# Fitting a nanobody to an RNase H type-1 domain protein

The chemical problem at this site is to cover a helical surface of methionines, aliphatic side chains and aromatic rings while accommodating the glutamates among them. Burying hydrocarbon is generally favorable, but taking water away from a carboxylate has a cost. The target is an RNase H type-1 domain-containing protein from an unclassified Caudoviricetes virus, possibly just one domain of it. All structures and outcomes here are computed, not measured.

Target sequence: MIRSFSKSGSTSMLTDKEKAFNSYCLTNKEVSYNLMRIEMAVVQMSYYCNRSSDVTLTTDSSEVLDAIYTVLTNEGFKYSFNLPNKVLTISIF

Starting nanobody: QVQLQESGGGLVQPGGSLRLSCAASGSNFRIYAMGWYRQPPGKQREWVATIFGDGPTLYADSVKGRFAISRDNAKNTVYLQMNDLKPEDTAVYYCNAAFFRRRSWGQGTQVTVSS

Predicted complex (target, then binder):
């Protein structure tokens, strides 16, 4: 199933539920800002060949975290979150 | 669906400058991390620079201080200003639109730095 606009699955179509989720992630400023920061860390992790990276999020909201986790799971990342200090650890292995 | 078209490549002398452009078609340009990659002759494609929708930028170490990436969200266009060009900058330069691991690529534009 396609999770982004650039997915190569040629004939795949997003369901209405998937479209609504993507719209939420794009328009919710807390979700989109933290996703951008995570993507910056992923770009750097890939360039420097690091196995993992830590990102301090600006939120501990369960709704926002659930959206972030959903995106990361769909994109195939492994991750863990330390709620007291808001540190997300991401690995690509 | 995002389609990308690069322009601005060419032949330039060492120490010279070029500005590459990449026009994107499609909606929601602001959500994509826009980037430039390059493939030198006989080598693998390597990352050059990325600009995110809110304006933050990242650069490969080899181009920091010489290259500047920018974007114009109203025109759906990303730019790469390349200054103080060196022979090792010779490559096909590819524009890229990305959301995490998902990527769309342009066809590439040749940059040749030779005296």
């Amino acid at each position: 199933m396609i999770r982004s606009f650039s997915k190569s699955g040629s004939t795949s179509m997003l369901t209405d539920k998937e479209k609504a989720f993507n719209s939420y992630c794009l328009t919710n400023k807390e979700v989109s800002y933290n996703l951008m920061r995570i993507e910056m860390a992923v770009v750097q992790m890939s360039y420097y060949c690091n196995r993992s990276s830590d990102v301090t999020l600006t939120t501990d909201s369960s709704e926002v975290l659930d959206a972030i986790y959903t995106v990361l799971t769909n994109e195939g990342f492994k991750y863990s979150f330390n709620l007291p200090n808001k540190v997300l650890t991401i690995s690509i292995f | 669906q995002v389609q990308l078209q690069e322009s601005g490549g060419g032949l330039v002398q060492p120490g010279g400058s070029l500005r590459l452009s990449c026009a994107a078609s499609g909606s929601n340009f602001r959500i994509y991390a826009m980037g430039w990659y390059r493939q030198p002759p006989g080598k693998q494609r390597e990352w050059v620079a990325t600009i995110f929708g809110d304006g933050p930028t990242l650069y490969a170490d080899s181009v920091k201080g010489r290259f500047a990436i920018s974007r114009d969200n109203a025109k759906n266009t990303v730019y790469l200003q390349m200054n103080d060009l060196k022979p090792e900058d010779t490559a096909v330069y590819y524009c890229n639109a990305a959301f995490f691991r998902r990527r769309s690529w342009g066809q590439g534009t040749q940059v040749t730095v030779s005296s």

Numbering is sequential along each chain and follows no antibody scheme. Initially, the binder's CDR2 lies along the target helix from Met36 to Gln44, its framework meets target Tyr47 and Tyr48, and CDR3 reaches toward target Val71, Glu75 and Phe77. Each candidate makes changes to the incumbent, the best nanobody so far.

## CDR3 and its neighbors

The first candidate changes Arg101 to Glu. This CDR3 arginine rests against target Phe77 and hydrogen bonds to the backbone of target Ile92. Predicted affinity is lower. The glutamate bonds to target Ser6 instead, and the binder shifts, losing contacts with target Met36 and Val43. An acid may be unwelcome in a loop so near target Glu75.

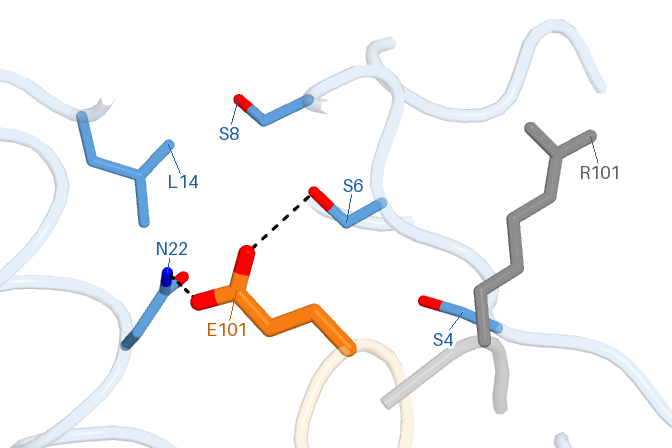
Arg101 to Glu, with the old binder laid onto the new pose, shows the old side chain in gray, the new in orange, and target residues including Ser4, Ser6 and Ser8 in blue. These views use one predicted model apiece and draw its polar contacts as dashes; a bond that most other predictions lack is treated as absent in the text.

Phe99 to Leu replaces a ring that touches target Val71. The result is a far poorer predicted binder. It has no reliable placement on the target, which suggests that leucine's hydrophobicity cannot substitute for the ring's size or shape.

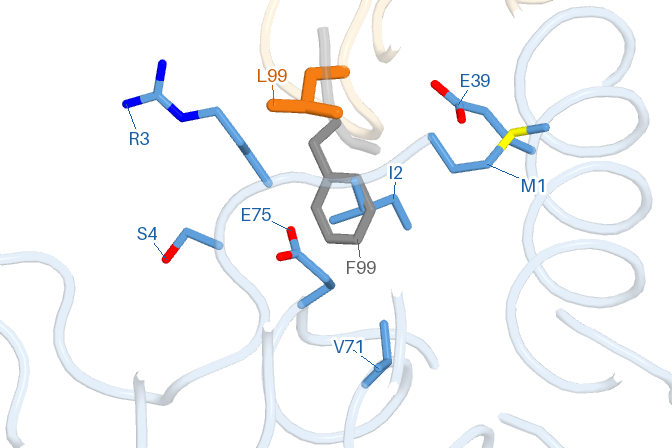
Phe99 to Leu, with target residues including Glu39, Val71 and Glu75.

Tyr32 to Trp comes with Phe100 to His. Tyr32, in CDR1, has no consistent partner, whereas Phe100 sits among target Leu35, Ile38, Glu39, Val71, Glu75 and Phe77. This pair underperforms badly in silico, and no dependable complex emerges. Polar histidine plausibly suits that largely greasy pocket poorly, though the tryptophan could also be responsible.

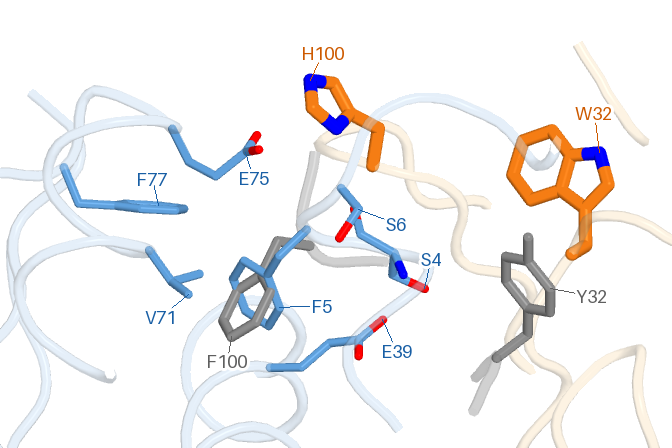
Tyr32 to Trp and Phe100 to His, near target Phe5, Glu39, Val71 and Phe77.

Arg103 to His alters a CDR3 residue with no persistent hold on the target. The candidate outperforms the starting design in silico and becomes the incumbent. Histidine finds no regular partner either, so the contacts do not explain the gain.

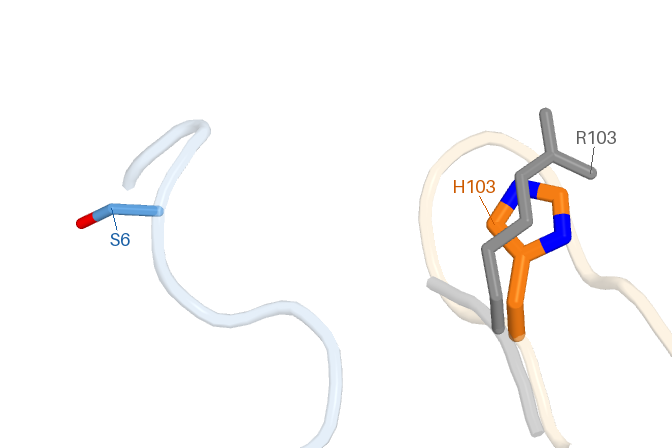
Arg103 to His, with target Ser6.

Phe100 to Leu and Arg101 to Lys replace the pocket ring and an arginine that, in this incumbent, touches target Phe77 and bonds to the backbone of target Glu75. Predicted affinity is much lower. Leucine keeps target Glu39, Glu75 and Phe77 but misses Leu35, Ile38 and Val71, while lysine stays against Phe77 without the hydrogen bond. Either loss could matter, conservative as both changes look.

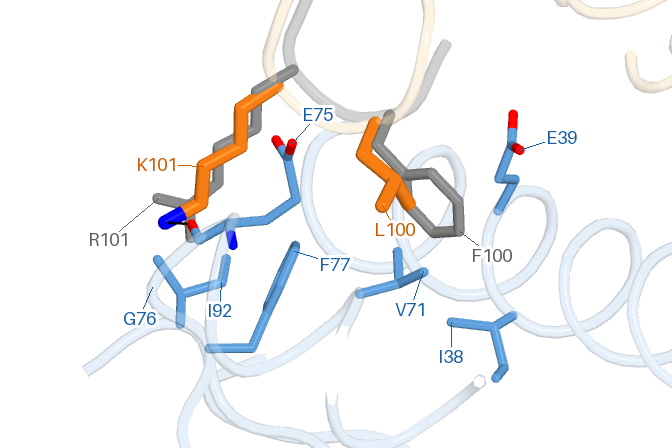
Phe100 to Leu and Arg101 to Lys, near target Ile38, Glu39, Glu75 and Phe77.

Next, Ala98 to Ile accompanies Phe100 to Arg. The alanine only grazes target Glu39, at the pocket that Phe100 occupies. This is a much poorer predicted binder, with no trustworthy binding geometry. A buried charge and crowding at position 98 are both possible causes.

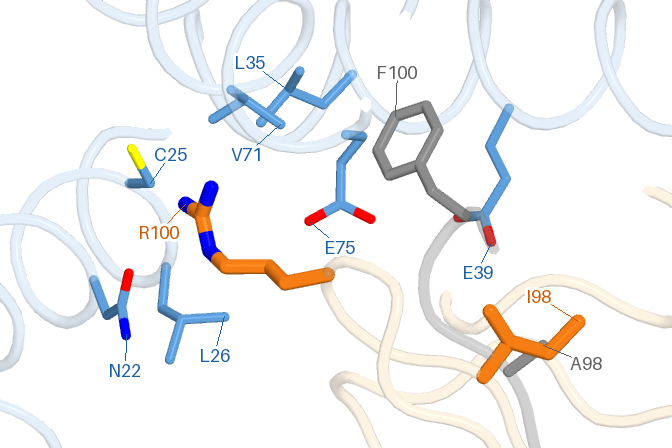
Ala98 to Ile and Phe100 to Arg, laid onto the earlier design's pose, near target Leu26, Leu35, Glu39 and Glu75.

## CDR2 and the target helix

Leu58 to Lys is paired with Arg101 to Ser. Leu58 covers target Met40, Val43 and Gln44, while Arg101 engages target Glu75 and Phe77. The candidate heavily underperforms in silico and cannot be placed with confidence. Charge on a nonpolar patch may hurt, as may losing arginine's reach.

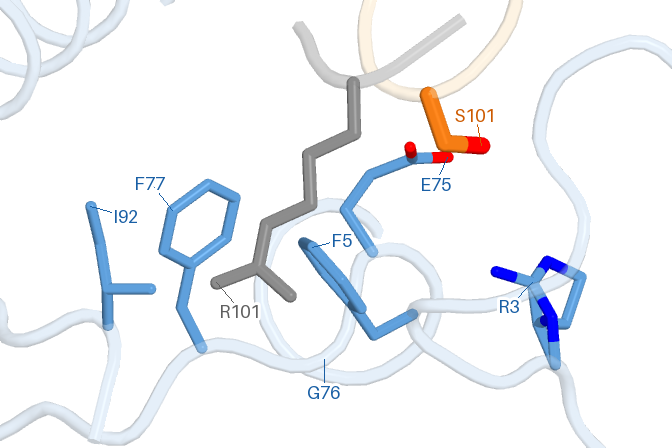
Arg101 to Ser, with target residues including Glu75, Gly76, Phe77 and Ile92.

Another candidate combines Ile31 to Leu and Asp54 to Tyr. Ile31, in CDR1, touches target Leu26, and Asp54 has no lasting contact in the incumbent. Predicted affinity is higher, and both changes carry forward. Leu31 retains the same partner, while Tyr54 lies against target Ser32, Tyr33 and Met36 and hydrogen bonds to that serine. Binder Phe100 also picks up target Leu72. A ring with a polar tip seems well matched to this mixed patch, although its contribution is not isolated.

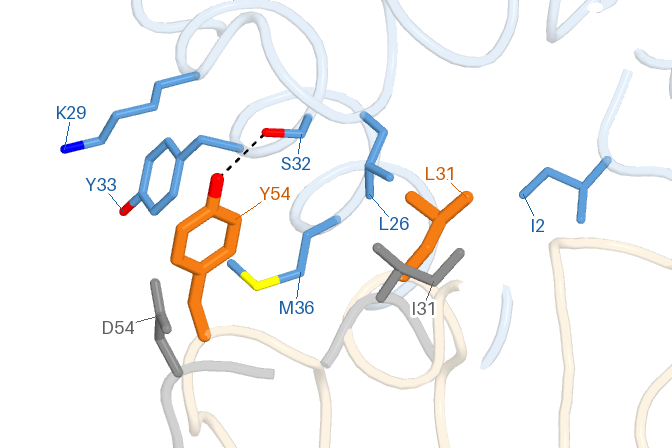
Ile31 to Leu and Asp54 to Tyr, near target Leu26, Ser32, Tyr33 and Met36.

Phe52 to Met exchanges a ring spanning target Met36, Glu39, Met40 and Val43 for a flexible chain. A far poorer predicted binder results. Methionine reaches only target Glu39 and Met40, and binder Tyr54 loses target Ser32. New contacts elsewhere apparently cannot replace a broad, rigid face across the helix.

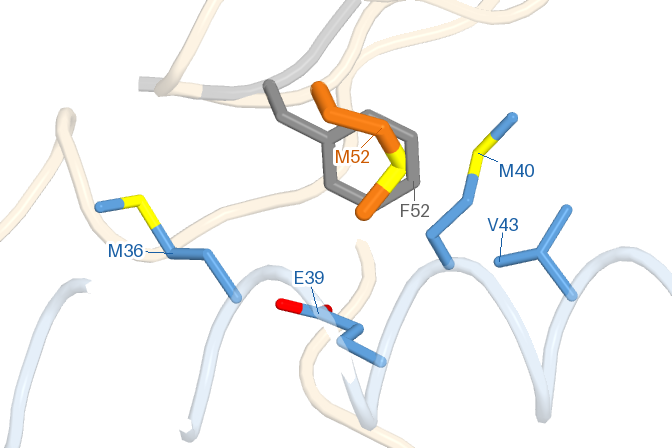
Phe52 to Met, with target Met36, Glu39, Met40 and Val43.

## The loops beside the target's N-terminus

Phe100 to Val and Ser104 to Asn alter the pocket ring and a serine that brushes target Phe5. Predicted affinity is far lower. Valine is out of the pocket, merely skimming target Met1, and asparagine has no stable partner. Valine is probably too short for the job, though the two effects cannot be separated.

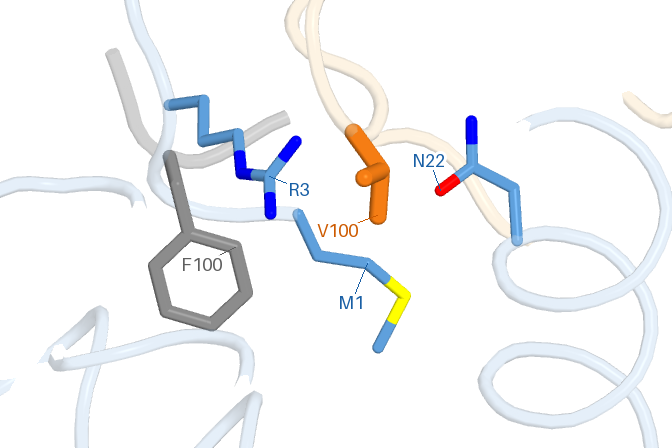
Phe100 to Val, with the old binder laid onto the new pose, near target Met1, Arg3 and Asn22.

Phe52 to Glu comes with Phe99 to Leu. Phe52 spans the target helix, and Phe99 now contacts target Ile2, Phe5 and Val71. In silico, the pair underperforms by a wide margin, with no credible docked arrangement. Leu99 was already damaging alone, so any added cost of an acid near target Glu39 remains conjecture.

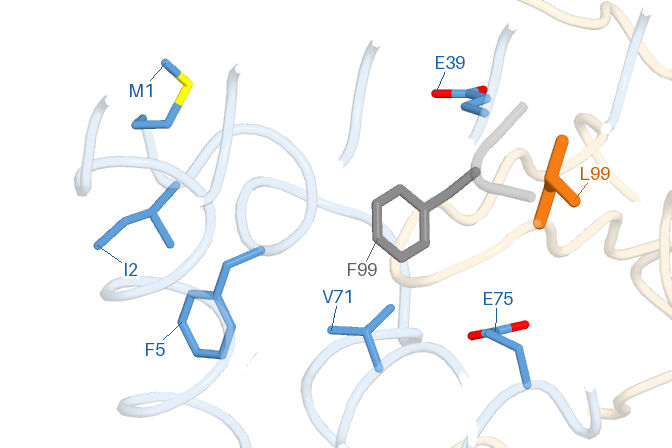
Phe99 to Leu, with target residues including Ile2, Phe5 and Val71.

Phe99 to Ile puts a beta-branched side chain in place of that same ring against target Ile2, Phe5 and Val71. It is a much poorer predicted binder. Isoleucine makes only glancing contact with target Arg3, Ser4 and Glu39, and the nanobody shifts, costing its Tyr54, Phe100 and Arg102 some contacts. The ring may help seat the wider interface.

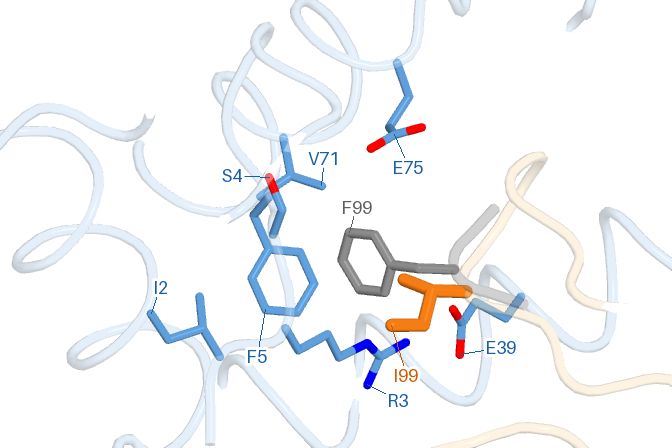
Phe99 to Ile, near target Arg3, Ser4, Phe5 and Glu39.

Tyr32 to Gln and Ala98 to Gly shrink a tyrosine now lying against target Ile2 and Phe5 and an alanine just within reach of target Phe5 and Glu39. This candidate outperforms the incumbent in silico and replaces it. Gln32 keeps target Ile2, and Gly98 still grazes target Glu39. Binder Phe99 gains contact with that glutamate as Phe100 loses its backbone hydrogen bond to it, and Arg101 gains a bond to the backbone of target Gly76. Less bulk may let CDR3 settle differently, but neither change can be credited alone.

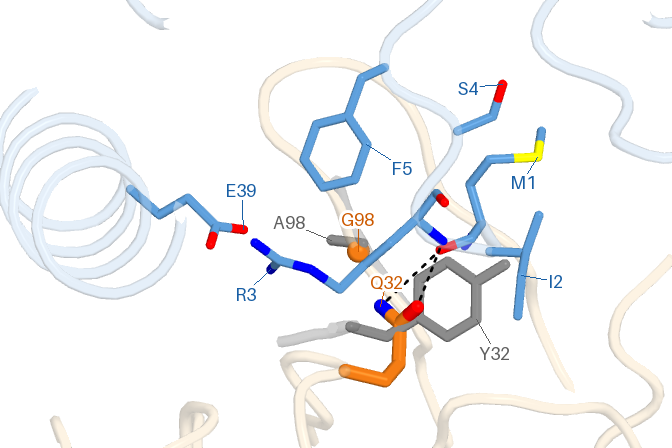
Tyr32 to Gln and Ala98 to Gly, near target Ile2, Phe5 and Glu39.

## Across the CDR2 and CDR3 surfaces

Tyr54 to Asn substitutes a small amide for the ring on target Ser32, Tyr33 and Met36. Predicted affinity is sharply lower. Asparagine, like the aspartate that preceded the tyrosine, holds no consistent contact. This single change supports the idea that position 54 needs tyrosine's reach and surface.

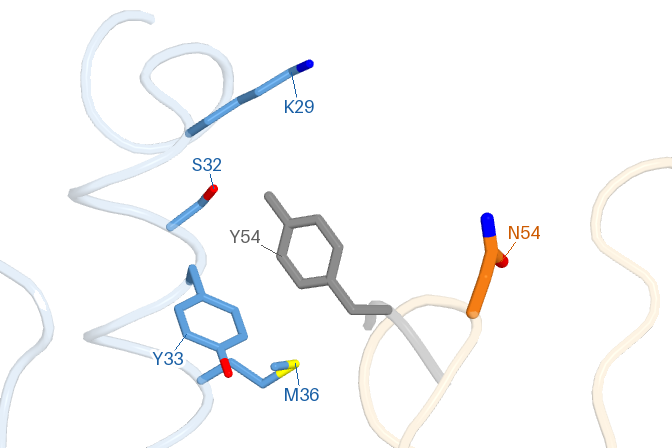
Tyr54 to Asn, with target Lys29, Ser32, Tyr33 and Met36.

Phe99 to Tyr adds a hydroxyl to a ring that now meets target Arg3, Phe5, Glu39, Val71 and Glu75. Predicted affinity is essentially unchanged, so the incumbent stays. Tyrosine retains target Phe5, Glu39 and Glu75, and binder Phe100 regains its backbone bond. Set beside leucine and isoleucine, this suggests that the aromatic ring is what counts.

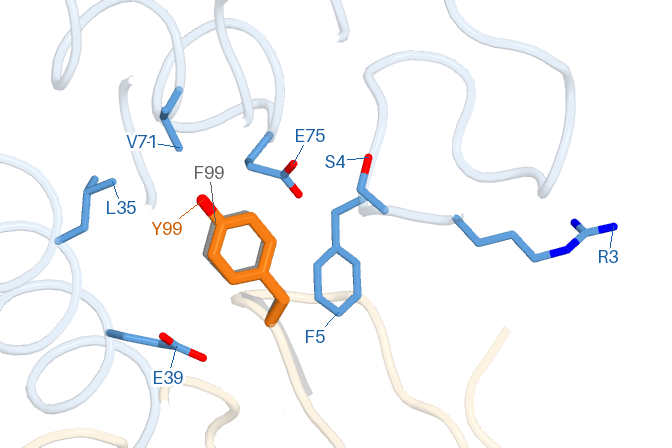
Phe99 to Tyr, near target Phe5, Glu39, Val71 and Glu75.

Arg102 to Val replaces a residue that forms a salt bridge with target Glu75 and bonds to the backbone of target Ser4. The candidate underperforms in silico. Valine only brushes target Ile2, and neighboring Arg101 loses target Gly76 and Phe77. The charge pair probably helps hold this stretch of loop in place.

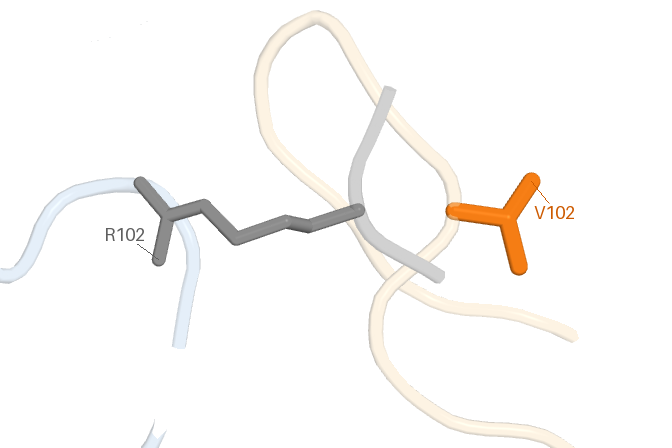
Arg102 to Val, with the old binder laid onto the new pose and no target residue close enough to draw.

Pro56 to Ala joins Phe100 to Val. The CDR2 proline covers target Met36 and Met40, while the ring contacts target Leu35, Ile38, Glu39, Val42, Leu72, Glu75 and Phe77. Together they give a far poorer predicted binder. The nanobody moves, alanine keeps only target Met40, and valine makes no sustained contact. Leaving the pocket is again a likely cost, with the lost proline possibly adding to it.

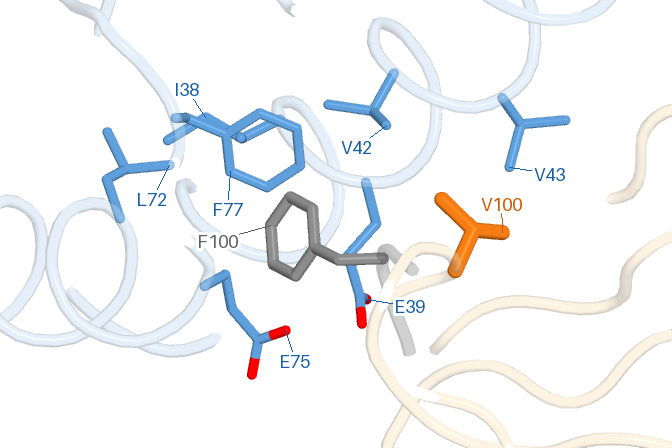
Phe100 to Val, with target residues including Ile38, Val42, Leu72 and Phe77.

Leu58 to Phe is combined with Phe99 to Tyr. Leu58 sits on target Met40, Val43 and Gln44, and Phe99 lies between the target's N-terminus and helices. Predicted affinity is much lower. Phe58 keeps only target Met40, Tyr99 touches target Met1 and Glu75, and binder Phe52 and Tyr54 both lose contacts. Because Tyr99 alone was neutral, the likely cause is a poor fit of the larger ring at 58, by itself or in combination.

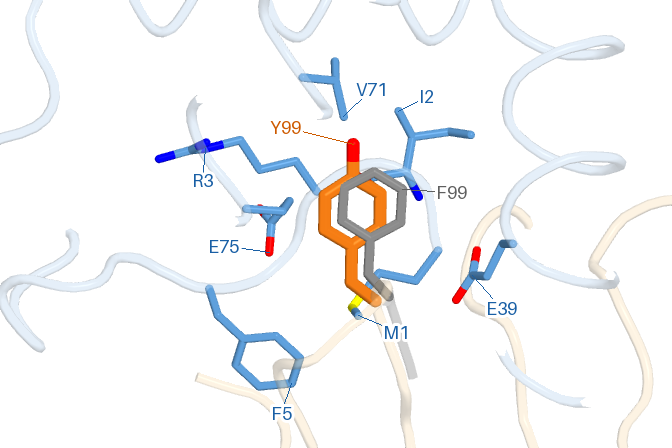
Phe99 to Tyr, with target residues including Met1, Phe5 and Glu75.

## What this target wants from a binder

The best design overall carries Ile31 to Leu, Tyr32 to Gln, Asp54 to Tyr, Ala98 to Gly and Arg103 to His. It is a far better predicted binder than the start, and its interface is modelled with confidence.

Final nanobody: QVQLQESGGGLVQPGGSLRLSCAASGSNFRLQAMGWYRQPPGKQREWVATIFGYGPTLYADSVKGRFAISRDNAKNTVYLQMNDLKPEDTAVYYCNAGFFRRHSWGQGTQVTVSS

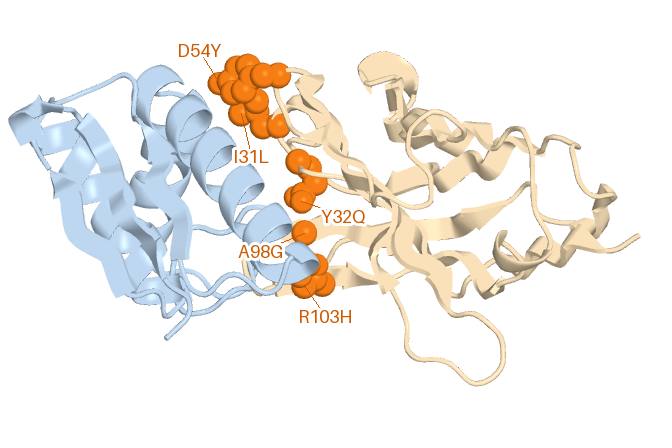
The whole final complex, with the target in pale blue, the binder in pale orange and side chains that differ from the start as orange spheres.

In CDR3, the predictions favor two aromatic residues followed by two arginines. Position 99 accepts Phe or Tyr, while Leu and Ile fare badly. Phe100 fills the pocket between the target's helices, and every candidate replacing it has much lower predicted affinity, although each also carries a second change. Arg101 supplies hydrogen bonds to the target backbone, and Arg102 pairs with target Glu75.

In CDR2, they favor Phe52 across the helix, Tyr54 reaching target Ser32, Tyr33 and Met36, and a medium-sized aliphatic residue such as Leu at 58. Pro56 covers the target's methionines, and framework Trp47, Ala60 and Asp61, never varied, meet the region around target Tyr47. The smaller Gln32 and Gly98 are favored as a pair, and His103 for reasons the contacts do not reveal.

The predictions argue against trading the rings at 52, 54, 99 or 100 for smaller side chains, putting an acid at 101, removing the charge at 102 and, less certainly, adding bulk or charge at 58. On this surface, keeping a residue hydrophobic appears insufficient unless its shape also fits.